A binder at this site on the target, a YbaB/EbfC family nucleoid-associated protein from Planctomycetota, faces two different chemistries. A glycine-rich loop offers little except backbone, while the helical surface beside it mixes aliphatic side chains with acidic and polar ones. All structures and binding effects described here were predicted by computation, and none was measured in the laboratory.

Target sequence: MGQMTEEMKKRRVTGAAGGGMVEIEMNGVMETLCCRIDPKLFEQNDRELIEDLVVAAVNQAITKGKQMHTEAVREMTGGLPPPGGLQEALAKFTAADGEEEEPEGRD

Starting binder, a nanobody (VHH) of 116 residues: QVQLVESGGGLVQPGGRLRLSCAASGFTYPILYEQWYRQSPGTERELVAAIIEAIGYTDYGDSVKGRFTISRDNAKTTVYLEMNSLKPEDTATYYCSALDKVGEYWGRGTQVTVSS

Predicted complex (target, then binder):
């Protein structure tokens, strides 16, 4: 559990909106690490547009983060049965998510 | 229900012209950003053009700059792609997409074939 959390904190996704004019970077545990806003957005003084693009970028980052979490867990659980503590993490994986197919090696 | 409906695709000779349309409906939140993408068999999806209507911003993929123009009719909530000087490498399925603050939405695509 704690080892999987530390692995997920090392992973990165970027949510983008407006052709990349707003970018939000998150890690695999959904901590927001960075926000970049293209200076061109400030030229028109449209605060509401900037605010809405930030919201959009955050939601895109969350969507990508959920996909990355599912993929990362599948990578850690999709091979041969792992030894020791990783087997405990795999057992908790199906209880926490329930979305993906059963990990191999349960037998 | 959000819908994006592309139209205007077809078969055209090299050097020809086409105009694609993407009619948007069913959005609860304002559309912030619209794009055209294309995909040929066996390739990754490629950005063609993008528009942020509220600030008059447009952008284009390198392979189509100077030949394609994106525009928007706000009254009809419709985005257009004017395609000029078409080449065989422009052959692809063209998809429109629109983004609001909660999601990104895609049309089903329209086929453009430029026969050599």
């Amino acid at each position: 559990m704690g080892q999987m959390t530390e692995e997920m904190k090392k992973r990165r996704v970027t949510g983008a909106a407006g052709g990349g004019m707003v970018e939000i970077e998150m890690n695999g545990v959904m901590e927001t690490l960075c926000c970049r806003i293209d200076p061109k957005l400030f030229e028109q003084n449209d605060r509401e547009l900037i605010e809405d693009l930030v919201v959009a970028a955050v939601n895109q980052a969350i969507t990508k983060g959920k996909q990355m979490h599912t993929e990362a867990v599948r990578e850690m659980t999709g091979g041969l049965p792992p030894p020791g503590g990783l087997q405990e993490a795999l057992a908790k994986f199906t209880a926490a998510d329930g979305e993906e197919e059963e990990p191999e090696g349960r037998d | 229900q959000v819908q994006l409906v592309e139209s205007g695709g077809g078969l055209v000779q090299p050097g020809g012209r086409l105009r694609l349309s993407c009619a948007a409906s069913g959005f609860t939140y304002p559309i912030l950003y619209e794009q055209w993408y294309r995909q040929s068999p066996g390739t990754e999806r490629e950005l063609v053009a993008a528009i942020i209507e509220a600030i008059g911003y447009t952008d284009y993929g390198d392979s189509v700059k100077g030949r394609f123009t994106i525009s928007r009719d706000n009254a009809k909530t419709t985005v257009y792609l004017e395609m000029n000087s078409l080449k065989p490498e422009d052959t692809a399925t063209y998809y429109c997409s629109a983004l609001d603050k909660v999601g990104e939405y895609w049309g089903r695509g329209t086929q453009v074939t430029v026969s050599s």

Residues were numbered sequentially along each chain, not by an antibody scheme. Each mutant carried one change to the binder and was compared with the incumbent, the best design up to that point.

The first change modeled was Leu99Phe in CDR3, and it appeared to leave binding unaffected. Leu99 had rested against Ala17, Ala56 and Gln60 of the target, whereas the phenylalanine found no lasting contact. Elsewhere, the binder's Tyr33 gained a hydrogen bond to the backbone of target Gly18 and a contact with Leu53, which may have offset the loss. The starting design remained the incumbent.

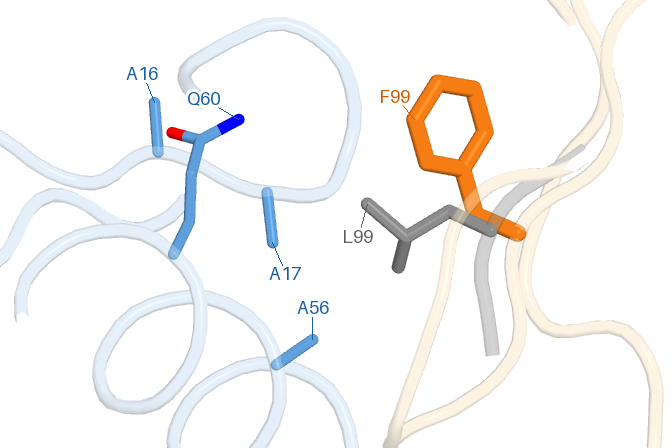
Leu99Phe beside target Ala16, Ala17, Ala56 and Gln60, with the old side chain in gray, the new one in orange and target residues in blue, as in every close-up. Throughout, dashed lines are the polar contacts of just the one model drawn; the text counts only contacts that most of the models share.

With Tyr33Pro in CDR1, binding was expected to fall far below that of the incumbent. The tyrosine had covered target Gly18 and Gly19 and hydrogen-bonded to the Gly19 backbone, but the mutant could not be placed reliably on the target. Glycines leave backbone exposed for a flat ring to lie against. Proline probably could not cover that surface and may also have distorted the binder's loop.

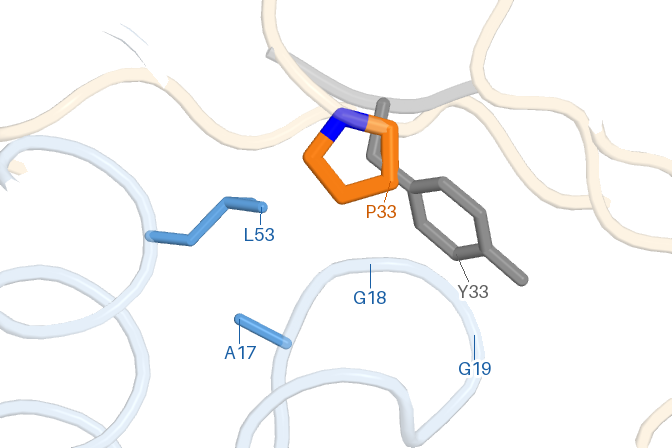
Tyr33Pro near target Ala17, Gly18, Gly19 and Leu53.

Glu104Gln in CDR3 was predicted to leave the interaction essentially alone, and it was not kept. Both side chains only grazed target Gln60, suggesting that the negative charge mattered little at this edge of the interface.

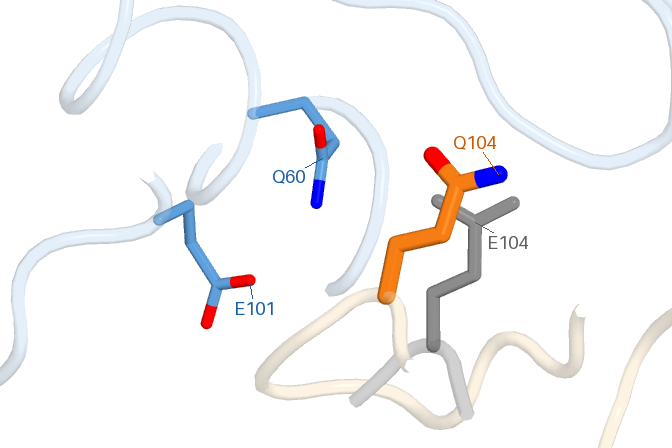
Binder Glu104Gln near target Gln60 and Glu101.

Judged against the incumbent, Ile55Asn in CDR2 conferred greatly diminished predicted binding. Ile55 had lain against target Gln44 and Leu49, and no dependable binding geometry emerged for the mutant. Asparagine is close to isoleucine in size, so the likely cost was putting a polar amide where a hydrocarbon had met the target's leucine.

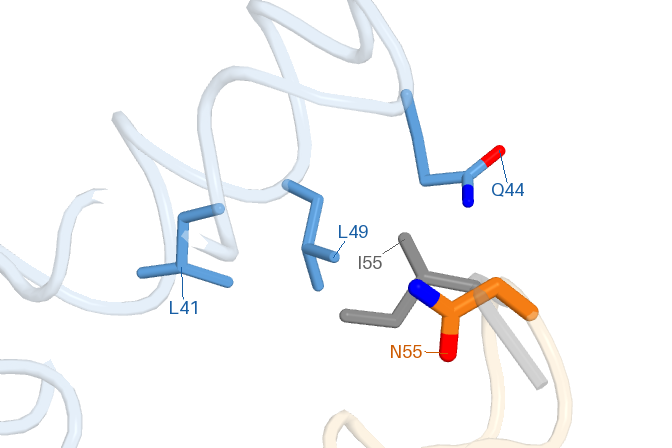
Ile55Asn, laid onto the incumbent's pose, near target Leu41, Gln44 and Leu49.

Modeling Leu32Pro in CDR1 indicated severely impaired binding. Leu32 had sat against Asp52 and Leu53 on the target helix, while the mutant's position on the target was uncertain. Proline shortens the side chain and restricts the backbone, and either effect could have undone this contact.

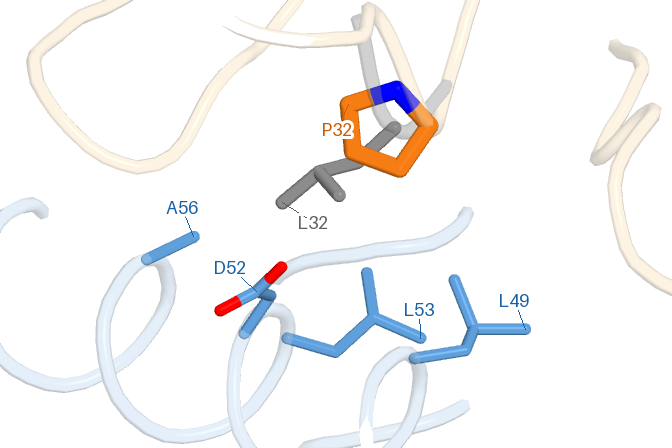
Leu32Pro, laid onto the incumbent's pose, near target Leu49, Asp52, Leu53 and Ala56.

For Gly103Pro in CDR3, binding was expected to decrease relative to the incumbent. The glycine had only brushed target Gln60, yet the mutant lacked a credible docked arrangement. So small a contact did not explain the loss; the loop may have needed a backbone shape that proline cannot adopt.

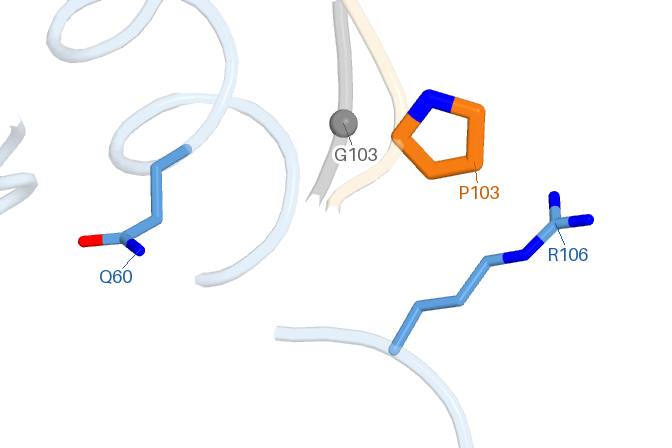
Gly103Pro near target Gln60 and Arg106.

Ile52Asn in CDR2 weakened the predicted interaction. The binder's Ile52 had spanned target Gly18 and Leu49, linking the loop and the helix, and the mutant settled into no trustworthy orientation. An amide there would probably have given up water without finding good polar partners in return.

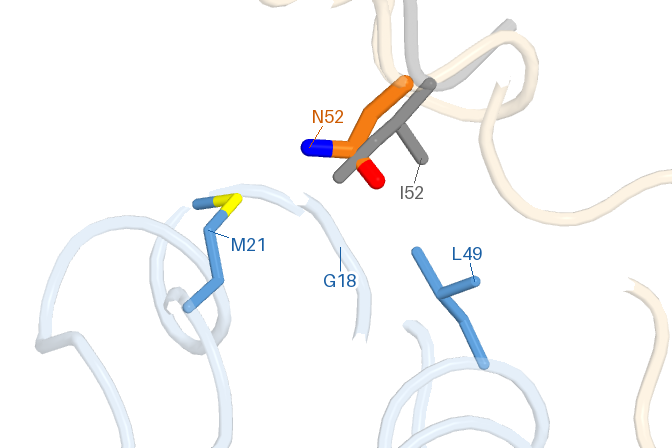
Ile52Asn near target Gly18, Met21 and Leu49.

Compared with the incumbent, Tyr57Gln in CDR2 also gave poorer computed binding. The tyrosine had leaned on target Met21, and the complex became uncertain without it. Methionine associates favorably with aromatic rings, and the narrower, more polar glutamine was presumably a poor substitute.

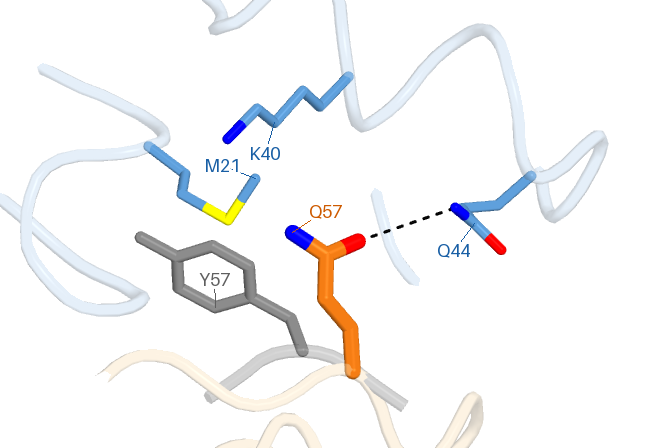
Tyr57Gln near target Met21, Lys40 and Gln44.

The next change modeled was Ile52Thr, and it appeared to impair binding severely. The isoleucine's contacts with target Gly18 and Leu49 gave way to a complex that could not be predicted with confidence. Threonine keeps the branching of isoleucine but is shorter and carries a hydroxyl. Taken with the asparagine mutant, this suggested that the position needed nonpolar bulk and that branching alone was insufficient.

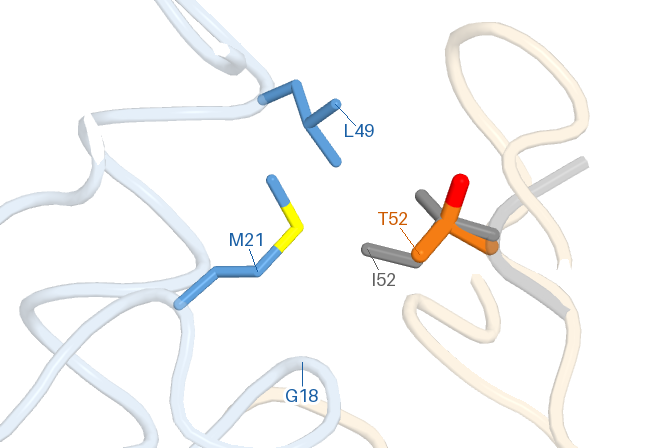
Ile52Thr, laid onto the incumbent's pose, near target Gly18, Met21 and Leu49.

Once Pro30Arg was introduced in CDR1, binding was expected to increase. Pro30 had made no persistent contact, whereas the arginine formed a salt bridge with target Asp46 and lay along Leu49. Its aliphatic stem and positive tip suited a patch where a leucine sits among acidic residues. Although the binder's Ile55 lost its own contact with Leu49, this mutant became the incumbent, and later changes were made on it.

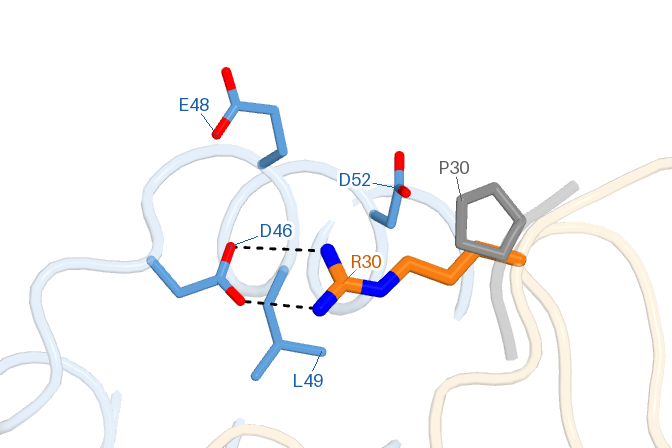
Pro30Arg near target Asp46, Glu48, Leu49 and Asp52.

Tyr33Phe strengthened the predicted interaction further. Both rings covered target Gly18 and Gly19, and the tyrosine's hydrogen bond from the starting design was no longer evident in the incumbent. The unchanged contacts did not account for the gain, although removing a hydroxyl that lacked a steady partner may have made the ring easier to bury. The new incumbent carried Arg30 and Phe33.

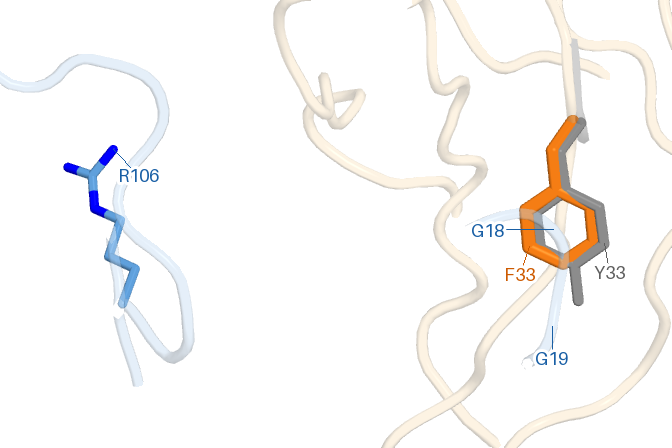
Tyr33Phe near target Gly18, Gly19 and Arg106.

Judged against this incumbent, Glu53Asp in CDR2 conferred no appreciable change in predicted binding and was not retained. Neither acid engaged the target consistently, so shortening the side chain had little to disturb.

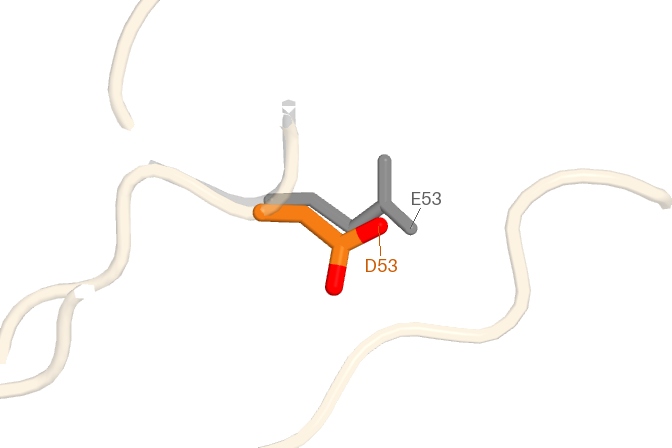
Glu53Asp, with no target residue close enough to be drawn.

When Arg30Leu was modeled, binding appeared to be heavily impaired. The arginine had paired with target Asp46 and contacted Leu49, and the mutant had no well-defined placement. Leucine could in principle have met Leu49 but could not form the salt bridge. Since proline had also been inferior here, charge and reach seemed to matter more than hydrophobicity.

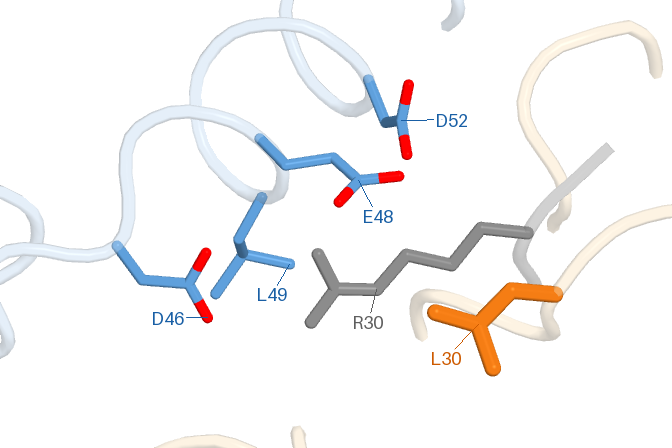
Arg30Leu near target Asp46, Glu48, Leu49 and Asp52.

With Glu104Asp, binding was expected to stay level, and the incumbent stood. The aspartate, like the glutamate, only skimmed target Gln60, and the binder's Ile52 lost contact with Leu49 at no evident cost. Together with the glutamine mutant, this suggested a position tolerant of modest changes in length or charge.

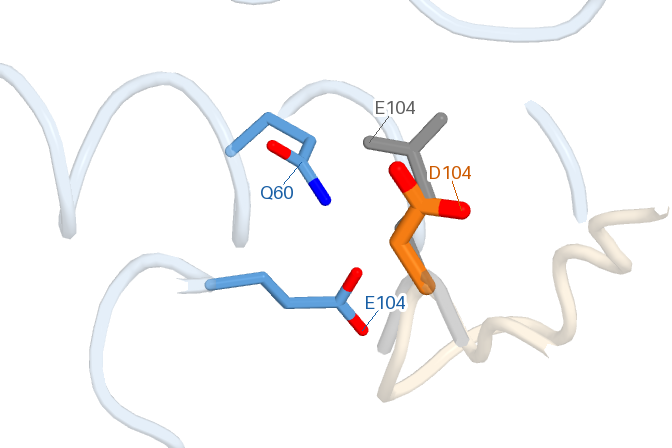
Binder Glu104Asp near Gln60 and Glu104 of the target.

Lys101Phe in CDR3 was predicted to weaken the interaction greatly. Lys101 had lain across target Asp52 and Val55 while its backbone hydrogen-bonded to Asn59, and the mutant could not be docked convincingly. A rigid, neutral ring may have fitted poorly where a flexible, positive chain had run beside an aspartate, and it could have displaced the backbone bond as well.

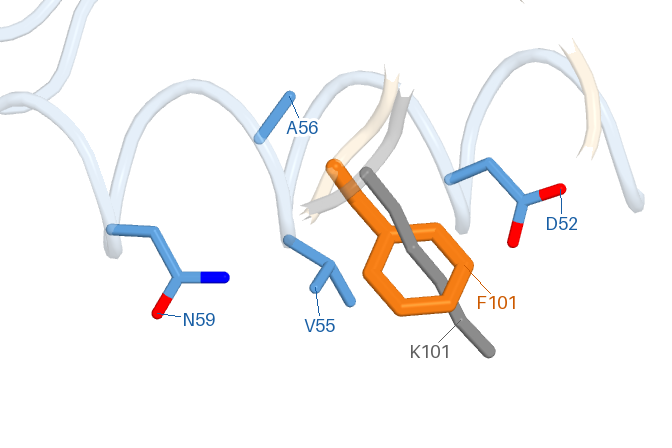
Lys101Phe, laid onto the incumbent's pose, near target Asp52, Val55, Ala56 and Asn59.

Relative to the incumbent, Phe33Thr conferred much poorer computed binding. The threonine still touched target Gly18 but no longer reached Gly19. Across the four residues examined here, both aromatics fared far better than proline or threonine, which pointed to a need for a broad, flat face over the two glycines.

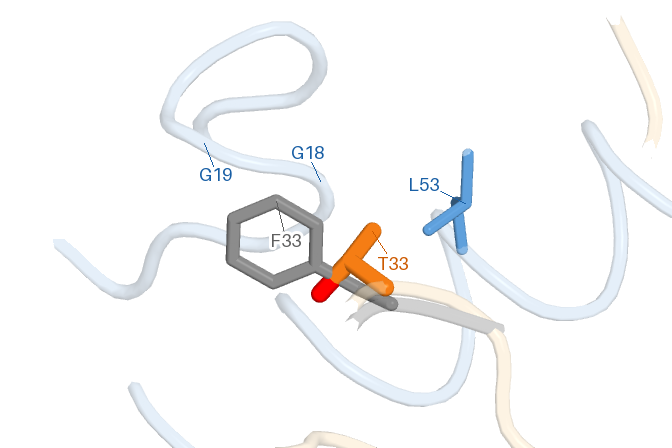
Phe33Thr near target Gly18, Gly19 and Leu53.

The change modeled next was Leu99Glu, and it appeared to enhance binding. The leucine had contacted target Ala17 and Ala56. The glutamate kept Ala17, gave up Ala56 and made a hydrogen bond to the Gly18 backbone, while the binder's Ile52 lost its contact with Leu49. A carboxylate can accept a hydrogen bond from an exposed backbone amide, which neither leucine nor phenylalanine can do with its side chain, and this plausibly explained the gain. Glu99 joined Arg30 and Phe33 in the incumbent.

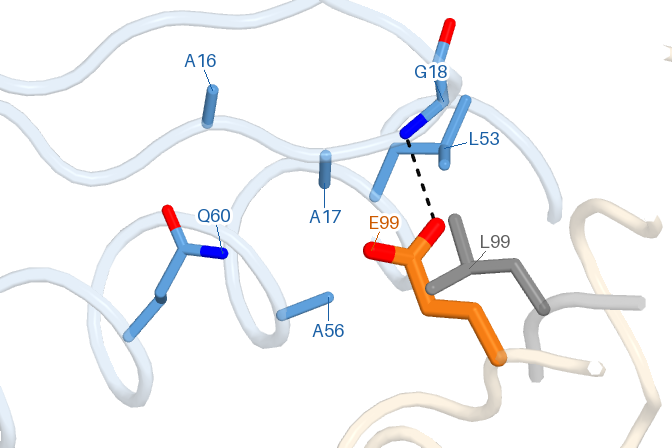
Leu99Glu near target Ala16, Ala17, Gly18, Leu53, Ala56 and Gln60.

With Ile52Gly, binding was expected to decrease, and the change was not kept. The isoleucine now contacted target Gly18 and Met21, whereas glycine held no stable contact. Neighboring binder residues rearranged: Ala54 met target Leu49, Ile55 reached Met21 and Leu41, and Tyr57 lost Met21. These shifts apparently failed to compensate for the missing side chain, consistent with the need for nonpolar bulk inferred from asparagine and threonine.

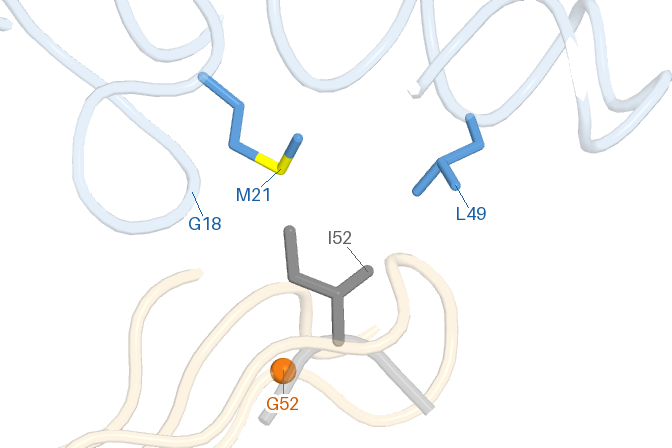
Ile52Gly near target Gly18, Met21 and Leu49.

The best design overall carried Pro30Arg, Tyr33Phe and Leu99Glu. Its predicted binding was far better than that of the starting design, although the modeled interface was only moderately confident.

Final sequence: QVQLVESGGGLVQPGGRLRLSCAASGFTYRILFEQWYRQSPGTERELVAAIIEAIGYTDYGDSVKGRFTISRDNAKTTVYLEMNSLKPEDTATYYCSAEDKVGEYWGRGTQVTVSS

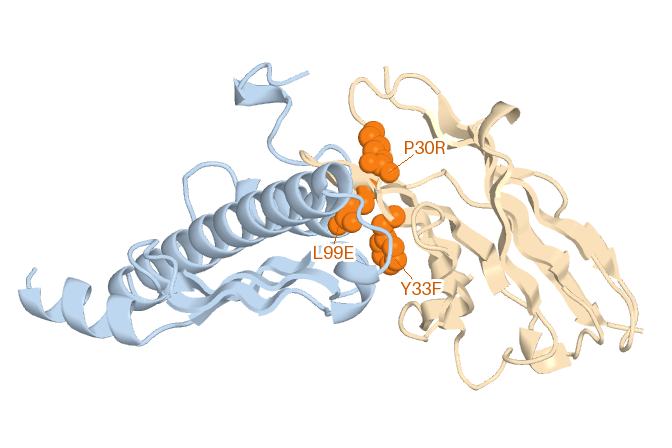
The whole final complex, with the target in pale blue, the binder in pale orange and the side chains that differ from the start as orange spheres.

At the target's glycine loop, the predictions favored an aromatic ring at binder position 33 over Gly18 and Gly19, with phenylalanine ahead of tyrosine, and a glutamate at 99 to hydrogen-bond with the Gly18 backbone. Along the helical surface, they favored long, positive side chains near the target's acids: Arg30 paired with Asp46, and Lys101 across Asp52 and Val55 with its backbone bonded to Asn59. Nonpolar contacts completed the interface, with binder Leu32 against target Leu49, Asp52 and Leu53, Ile52 against Gly18 and Met21, Ile55 against Gln44, and the ring of Tyr57 against Met21.

The predictions disfavored proline at binder positions 32, 33 and 103, small or polar replacements for the side chains at 33, 52, 55 and 57, and hydrophobic replacements for the positive residues at 30 and 101. Positions 53 and 104 tolerated conservative changes but offered no predicted gain.